# Side-chain swaps in a nanobody against Sphingomonas ribonuclease HI

The target is ribonuclease HI from Sphingomonas, possibly a single domain of the protein. The site combines strand residues, a short loop and neighbouring helical surfaces.

Target sequence: MKLFFDGGWRPATGMETAVVIGGRHHVEQAGPGNAMDAEWLALIRAATIARDLGIADPVLIGDAAAVIAQAAGTVRCPPSCINHHRRFHAVAASLPKWRLRHVKRSHNLAGIALARLHPR

Starting nanobody: QVQLVESGGGLVQAGDSLRLSCAASGRTDSIYLMGWFRQAPGKERERVASIYLGGGSTDYADSVKGRFTISRDNAKRTLYLQMNTLKPEDTAVYYCAAFSYDGKVYWGQGTQVTVSS

Every structure and binding outcome here is a computational prediction, not a measurement. Numbering is sequential along each chain, not an antibody scheme. Each candidate makes one swap in the template, the best design so far.

## CDR2 and CDR3 against the loop and helices

The first candidate is Ser50Leu in CDR2, where the serine rests against the target's Pro32. Computed binding goes down sharply, and the model finds no reliable placement for the nanobody. Leucine suits proline chemically, so the likely trouble is too little room.

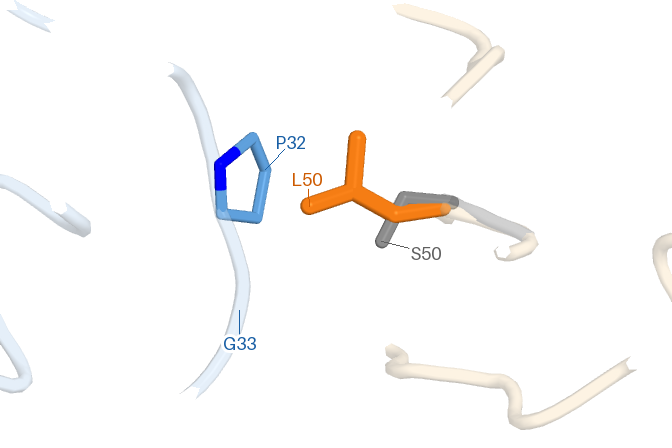
Ser50Leu overlaid on the template's pose near target Pro32 and Gly33, with the old side chain gray, the new one orange and target residues blue. These views use one predicted model apiece and draw its polar contacts as dashes; the text goes by what most predictions agree on, which may be fewer bonds.

Tyr101Ala replaces a CDR3 tyrosine that lies against the target's Leu41, Ile44, His84 and Arg87 and hydrogen-bonds to His84. Predicted affinity is much lower, with no convincing docked arrangement. A methyl group presumably cannot cover the helical surface that the ring spans, and it offers no side-chain hydrogen bond.

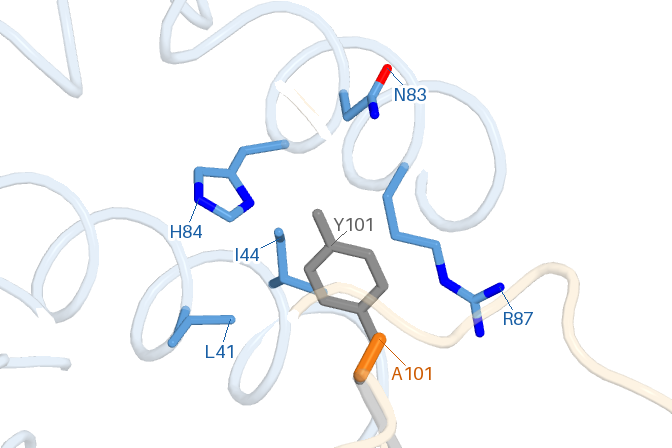
Tyr101Ala overlaid on the template's pose, with target Leu41, Ile44, His84 and Arg87.

Gly55Asp changes a CDR2 glycine that has no consistent target contact. Computed binding drops steeply and the pose becomes uncertain. The contacts don't explain this, though the loop may need a backbone shape that glycine adopts most easily.

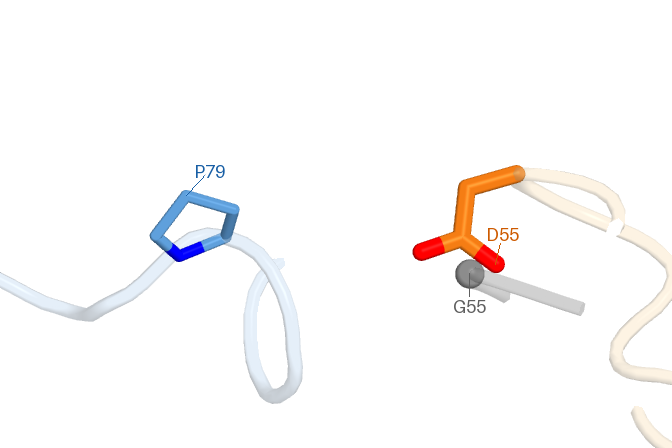
Gly55Asp near target Pro79.

Next is Tyr52Asp. This CDR2 tyrosine leans on the target's Gly33 and Asp37, with hydrogen bonds to Asp37 and the Pro32 backbone. Predicted affinity is lower, and no dependable pose emerges. Losing the ring and placing an acid near the target's own Asp37 could both contribute.

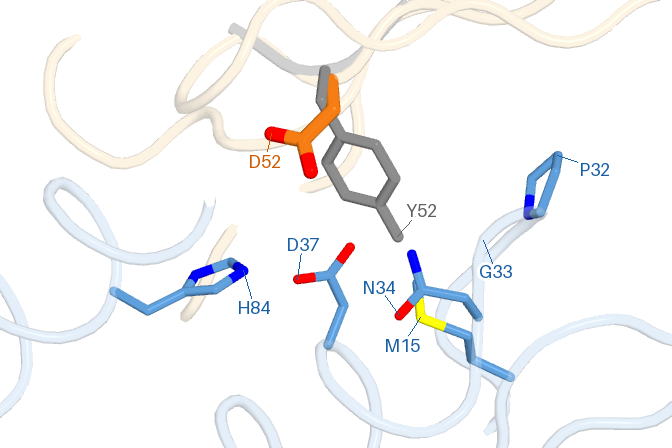
Tyr52Asp overlaid on the template's pose, with target Pro32, Gly33 and Asp37.

In CDR3, Gly103Gln adds a side chain where glycine just grazes the target's Glu28 and Arg45. Computed binding goes down, leaving the complex poorly defined. Glutamine could in principle hydrogen-bond to either neighbour, but it may crowd the spot or restrict the loop. The starting design remains the template.

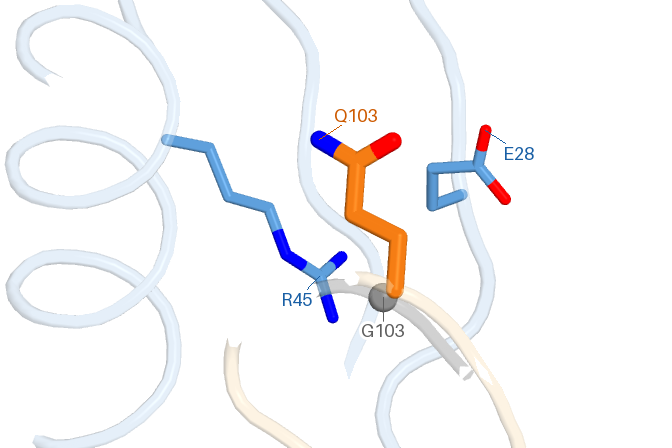
Gly103Gln beside target Glu28 and Arg45.

## CDR1 and CDR2 around the target's Pro32

Leu33Val shortens a CDR1 side chain that sits on the target's Gly31 and Pro32. Predicted affinity is much higher, and this candidate becomes the template. Valine keeps the Pro32 contact and gives up Gly31. A compact hydrophobic group probably lets the nanobody settle more comfortably against the loop, even though it touches less of it.

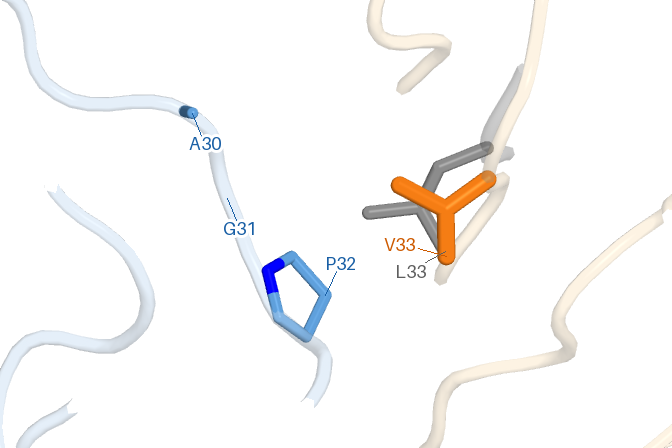
Leu33Val with target Ala30, Gly31 and Pro32.

Tyr52Phe removes the hydroxyl from a residue that, in the new template, only rests on the target's Asp37, without its earlier hydrogen bonds. Computed binding goes up. The phenylalanine contacts the target's Met15 and Gly33 as well as Asp37. A hydroxyl with no partner is costly to bury, so the plain ring may nestle in more easily. The template now carries Val33 and Phe52.

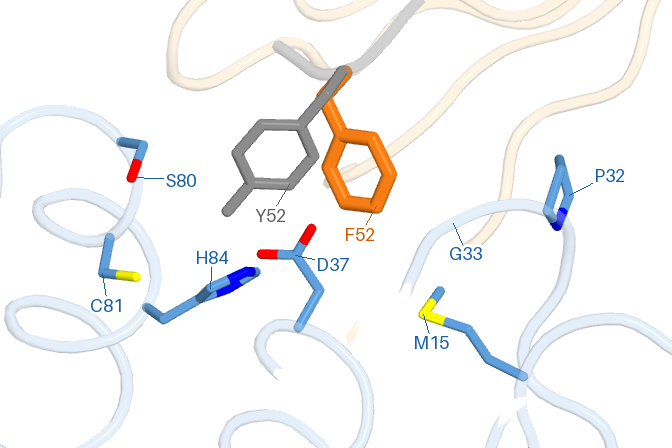
Tyr52Phe among target residues including Met15, Gly33 and Asp37.

## CDR3 along the helices

Ser100Glu alters a CDR3 residue with no lasting contact to the target. The result is a large fall in computed binding. Glutamate makes no consistent contact either, so the interface offers no direct explanation. An effect on the loop that positions the nanobody's Phe99 and Tyr101 is one possibility.

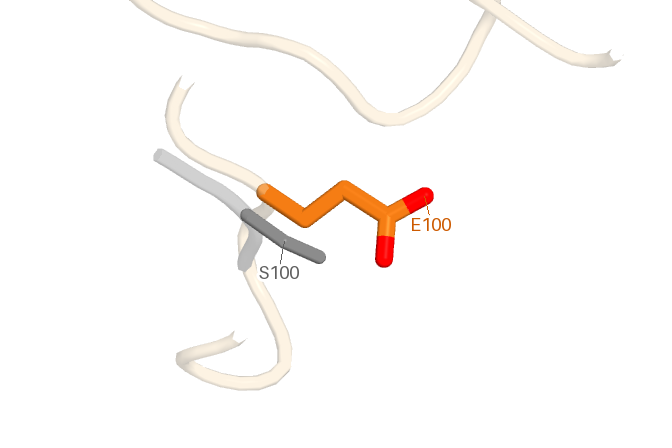
Ser100Glu, with no target residue close enough to be drawn.

Asp102Thr replaces a CDR3 aspartate that only brushes the target's Arg45 in this template. Predicted affinity is far lower, and the nanobody has no well-defined placement. So light a contact hardly accounts for that, but the negative charge may attract Arg45 from a distance, or aspartate may support the turn of the loop.

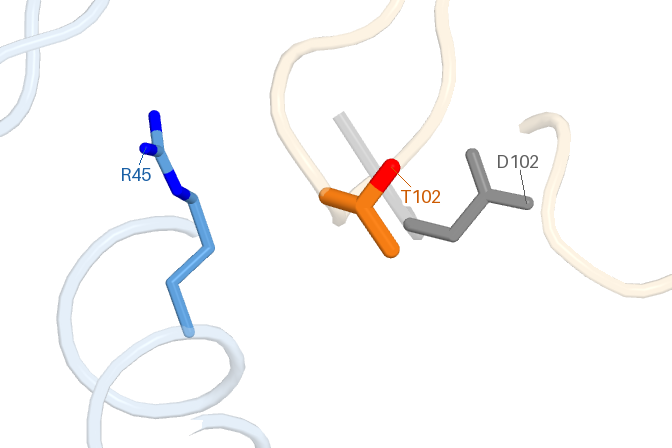
Asp102Thr beside target Arg45.

With Tyr101Gln, the tyrosine being replaced still covers the target's Leu41, Ile44, His84 and Arg87, and now hydrogen-bonds to His84, including its backbone. Computed binding goes down heavily, with no trustworthy pose. Glutamine can form hydrogen bonds but, like alanine, lacks a broad aromatic face. Polarity alone is apparently not enough here.

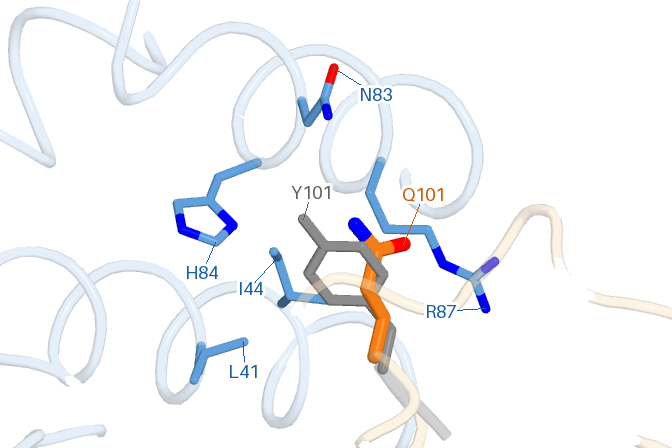
Tyr101Gln overlaid on the template's pose, with target Leu41, Ile44, His84 and Arg87.

## The CDR2 tip and the strand-side contacts

Gly54Asp changes a CDR2 glycine that skims the target's Ser80 and Asn83. Predicted affinity comes out much lower. The aspartate does gain contacts, hydrogen-bonding to the backbone of target Ile82 and Asn83 and resting against Asn83. The cost of stripping water from a charge, or of straining the loop, may outweigh those bonds.

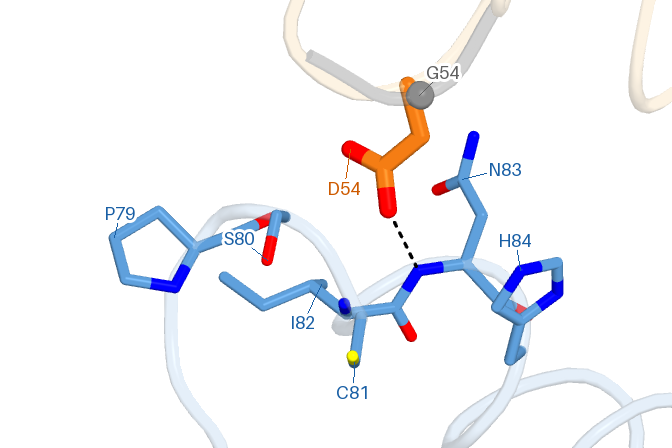
Gly54Asp beside the target stretch from Pro79 to His84.

Tyr32Phe takes the hydroxyl off a CDR1 tyrosine that hydrogen-bonds to the target's Ala30 backbone and lies against Leu41. Computed binding falls a long way, and the model cannot settle on a pose. Since the ring remains, the lost hydrogen bond is the likely cause. Unlike the hydroxyl removed from position 52, this one has a partner in the template.

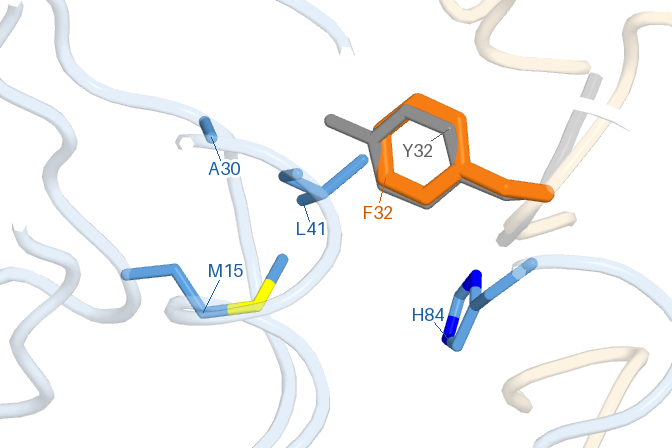
Tyr32Phe with target Met15, Ala30, Leu41 and His84.

Ser50Val puts a branched side chain where the nanobody's serine meets the target's Pro32. Predicted affinity is much lower, without a credible docking geometry. Valine and leucine are both bulkier than serine and both lack its hydroxyl, so tight space, a need for polarity or both could be responsible.

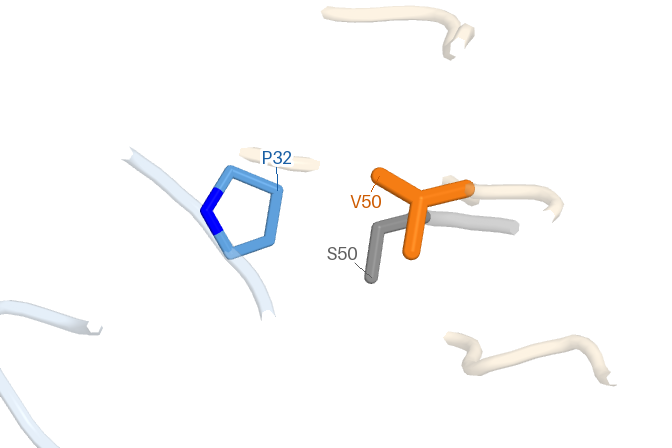
Ser50Val against target Pro32.

## Positions facing the target's Asp37, Arg45 and Leu41

Phe52Glu exchanges the ring touching the target's Met15, Gly33 and Asp37 for an acid. Computed binding goes down. Glutamate hydrogen-bonds to the target's Asn34, but its charge sits close to that of Asp37. Repulsion and lost ring packing would fit the earlier aspartate result too.

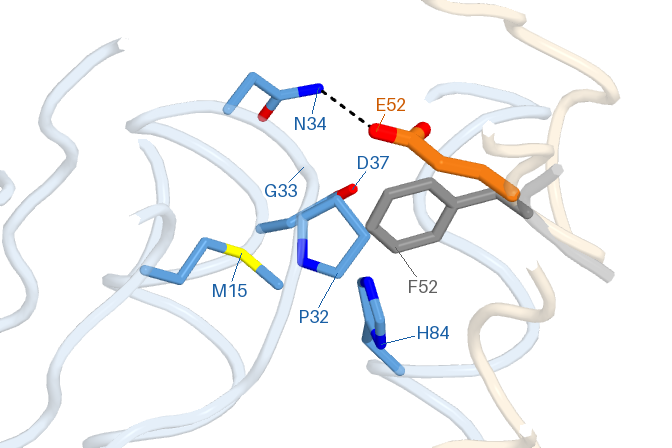
Phe52Glu among target residues including Met15, Asn34 and Asp37.

Asp102Leu places a hydrophobic group where the nanobody's aspartate lightly touches the target's Arg45. Here predicted affinity is far lower, and the placement is unreliable. Both polar threonine and nonpolar leucine fall short, which suggests that aspartate's charge or its particular shape matters.

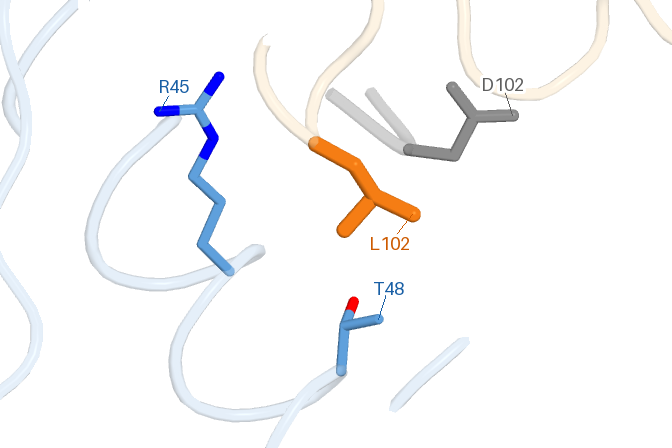
Asp102Leu near target Arg45 and Thr48.

Tyr32Ile replaces the CDR1 tyrosine that touches the target's Leu41 and hydrogen-bonds to the Ala30 backbone. A large drop in computed binding follows, with no clear pose. Isoleucine could suit a leucine neighbour, but like phenylalanine it cannot supply that hydrogen bond, which again points to the hydroxyl.

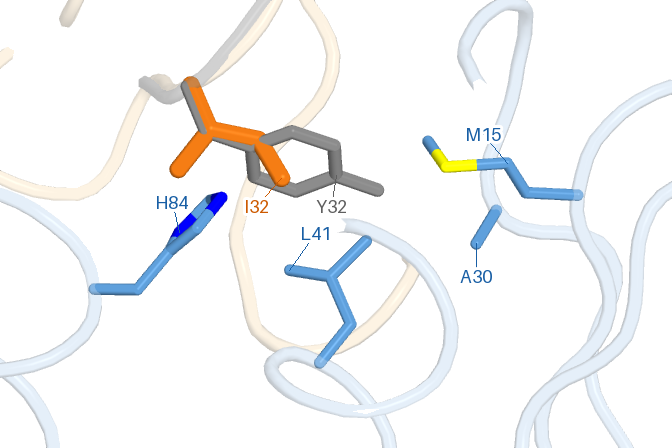
Tyr32Ile overlaid on the template's pose, with target Met15, Ala30, Leu41 and His84.

## The whole interface

The best design carries Leu33Val and Tyr52Phe. Its predicted affinity is much higher than that of the starting nanobody, although the modelled interface is only moderately confident.

Final nanobody: QVQLVESGGGLVQAGDSLRLSCAASGRTDSIYVMGWFRQAPGKERERVASIFLGGGSTDYADSVKGRFTISRDNAKRTLYLQMNTLKPEDTAVYYCAAFSYDGKVYWGQGTQVTVSS

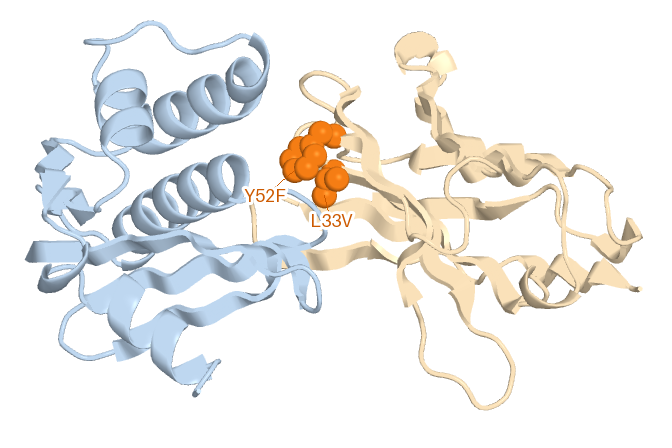
The final complex, with the target pale blue, the nanobody pale orange and the side chains that differ from the start as orange spheres.

The predictions favor a close fit around the target's Pro32, with compact, hydrophobic Val33 and small Ser50 on the nanobody. Its framework Arg47 and CDR3 Phe99 also contact that proline, and Phe99 extends over target Ala30 and Gly31, but neither is varied here.

They also favor aromatic side chains with distinct jobs. Nanobody Tyr32 hydrogen-bonds to the target's Ala30 backbone and touches Leu41. Tyr101 covers target Leu41, Ile44, His84 and Arg87 while hydrogen-bonding to His84. At nanobody position 52, a plain phenylalanine ring does best against target Met15, Gly33 and Asp37.

On the same computed evidence, avoid acids at nanobody positions 52, 54, 55 and 100, bulkier hydrophobic groups at 50, and loss of the tyrosines at 32 and 101. Keep Asp102 and the glycines at 54, 55 and 103: they make little or no contact with the target, yet every replacement tried lowers predicted affinity.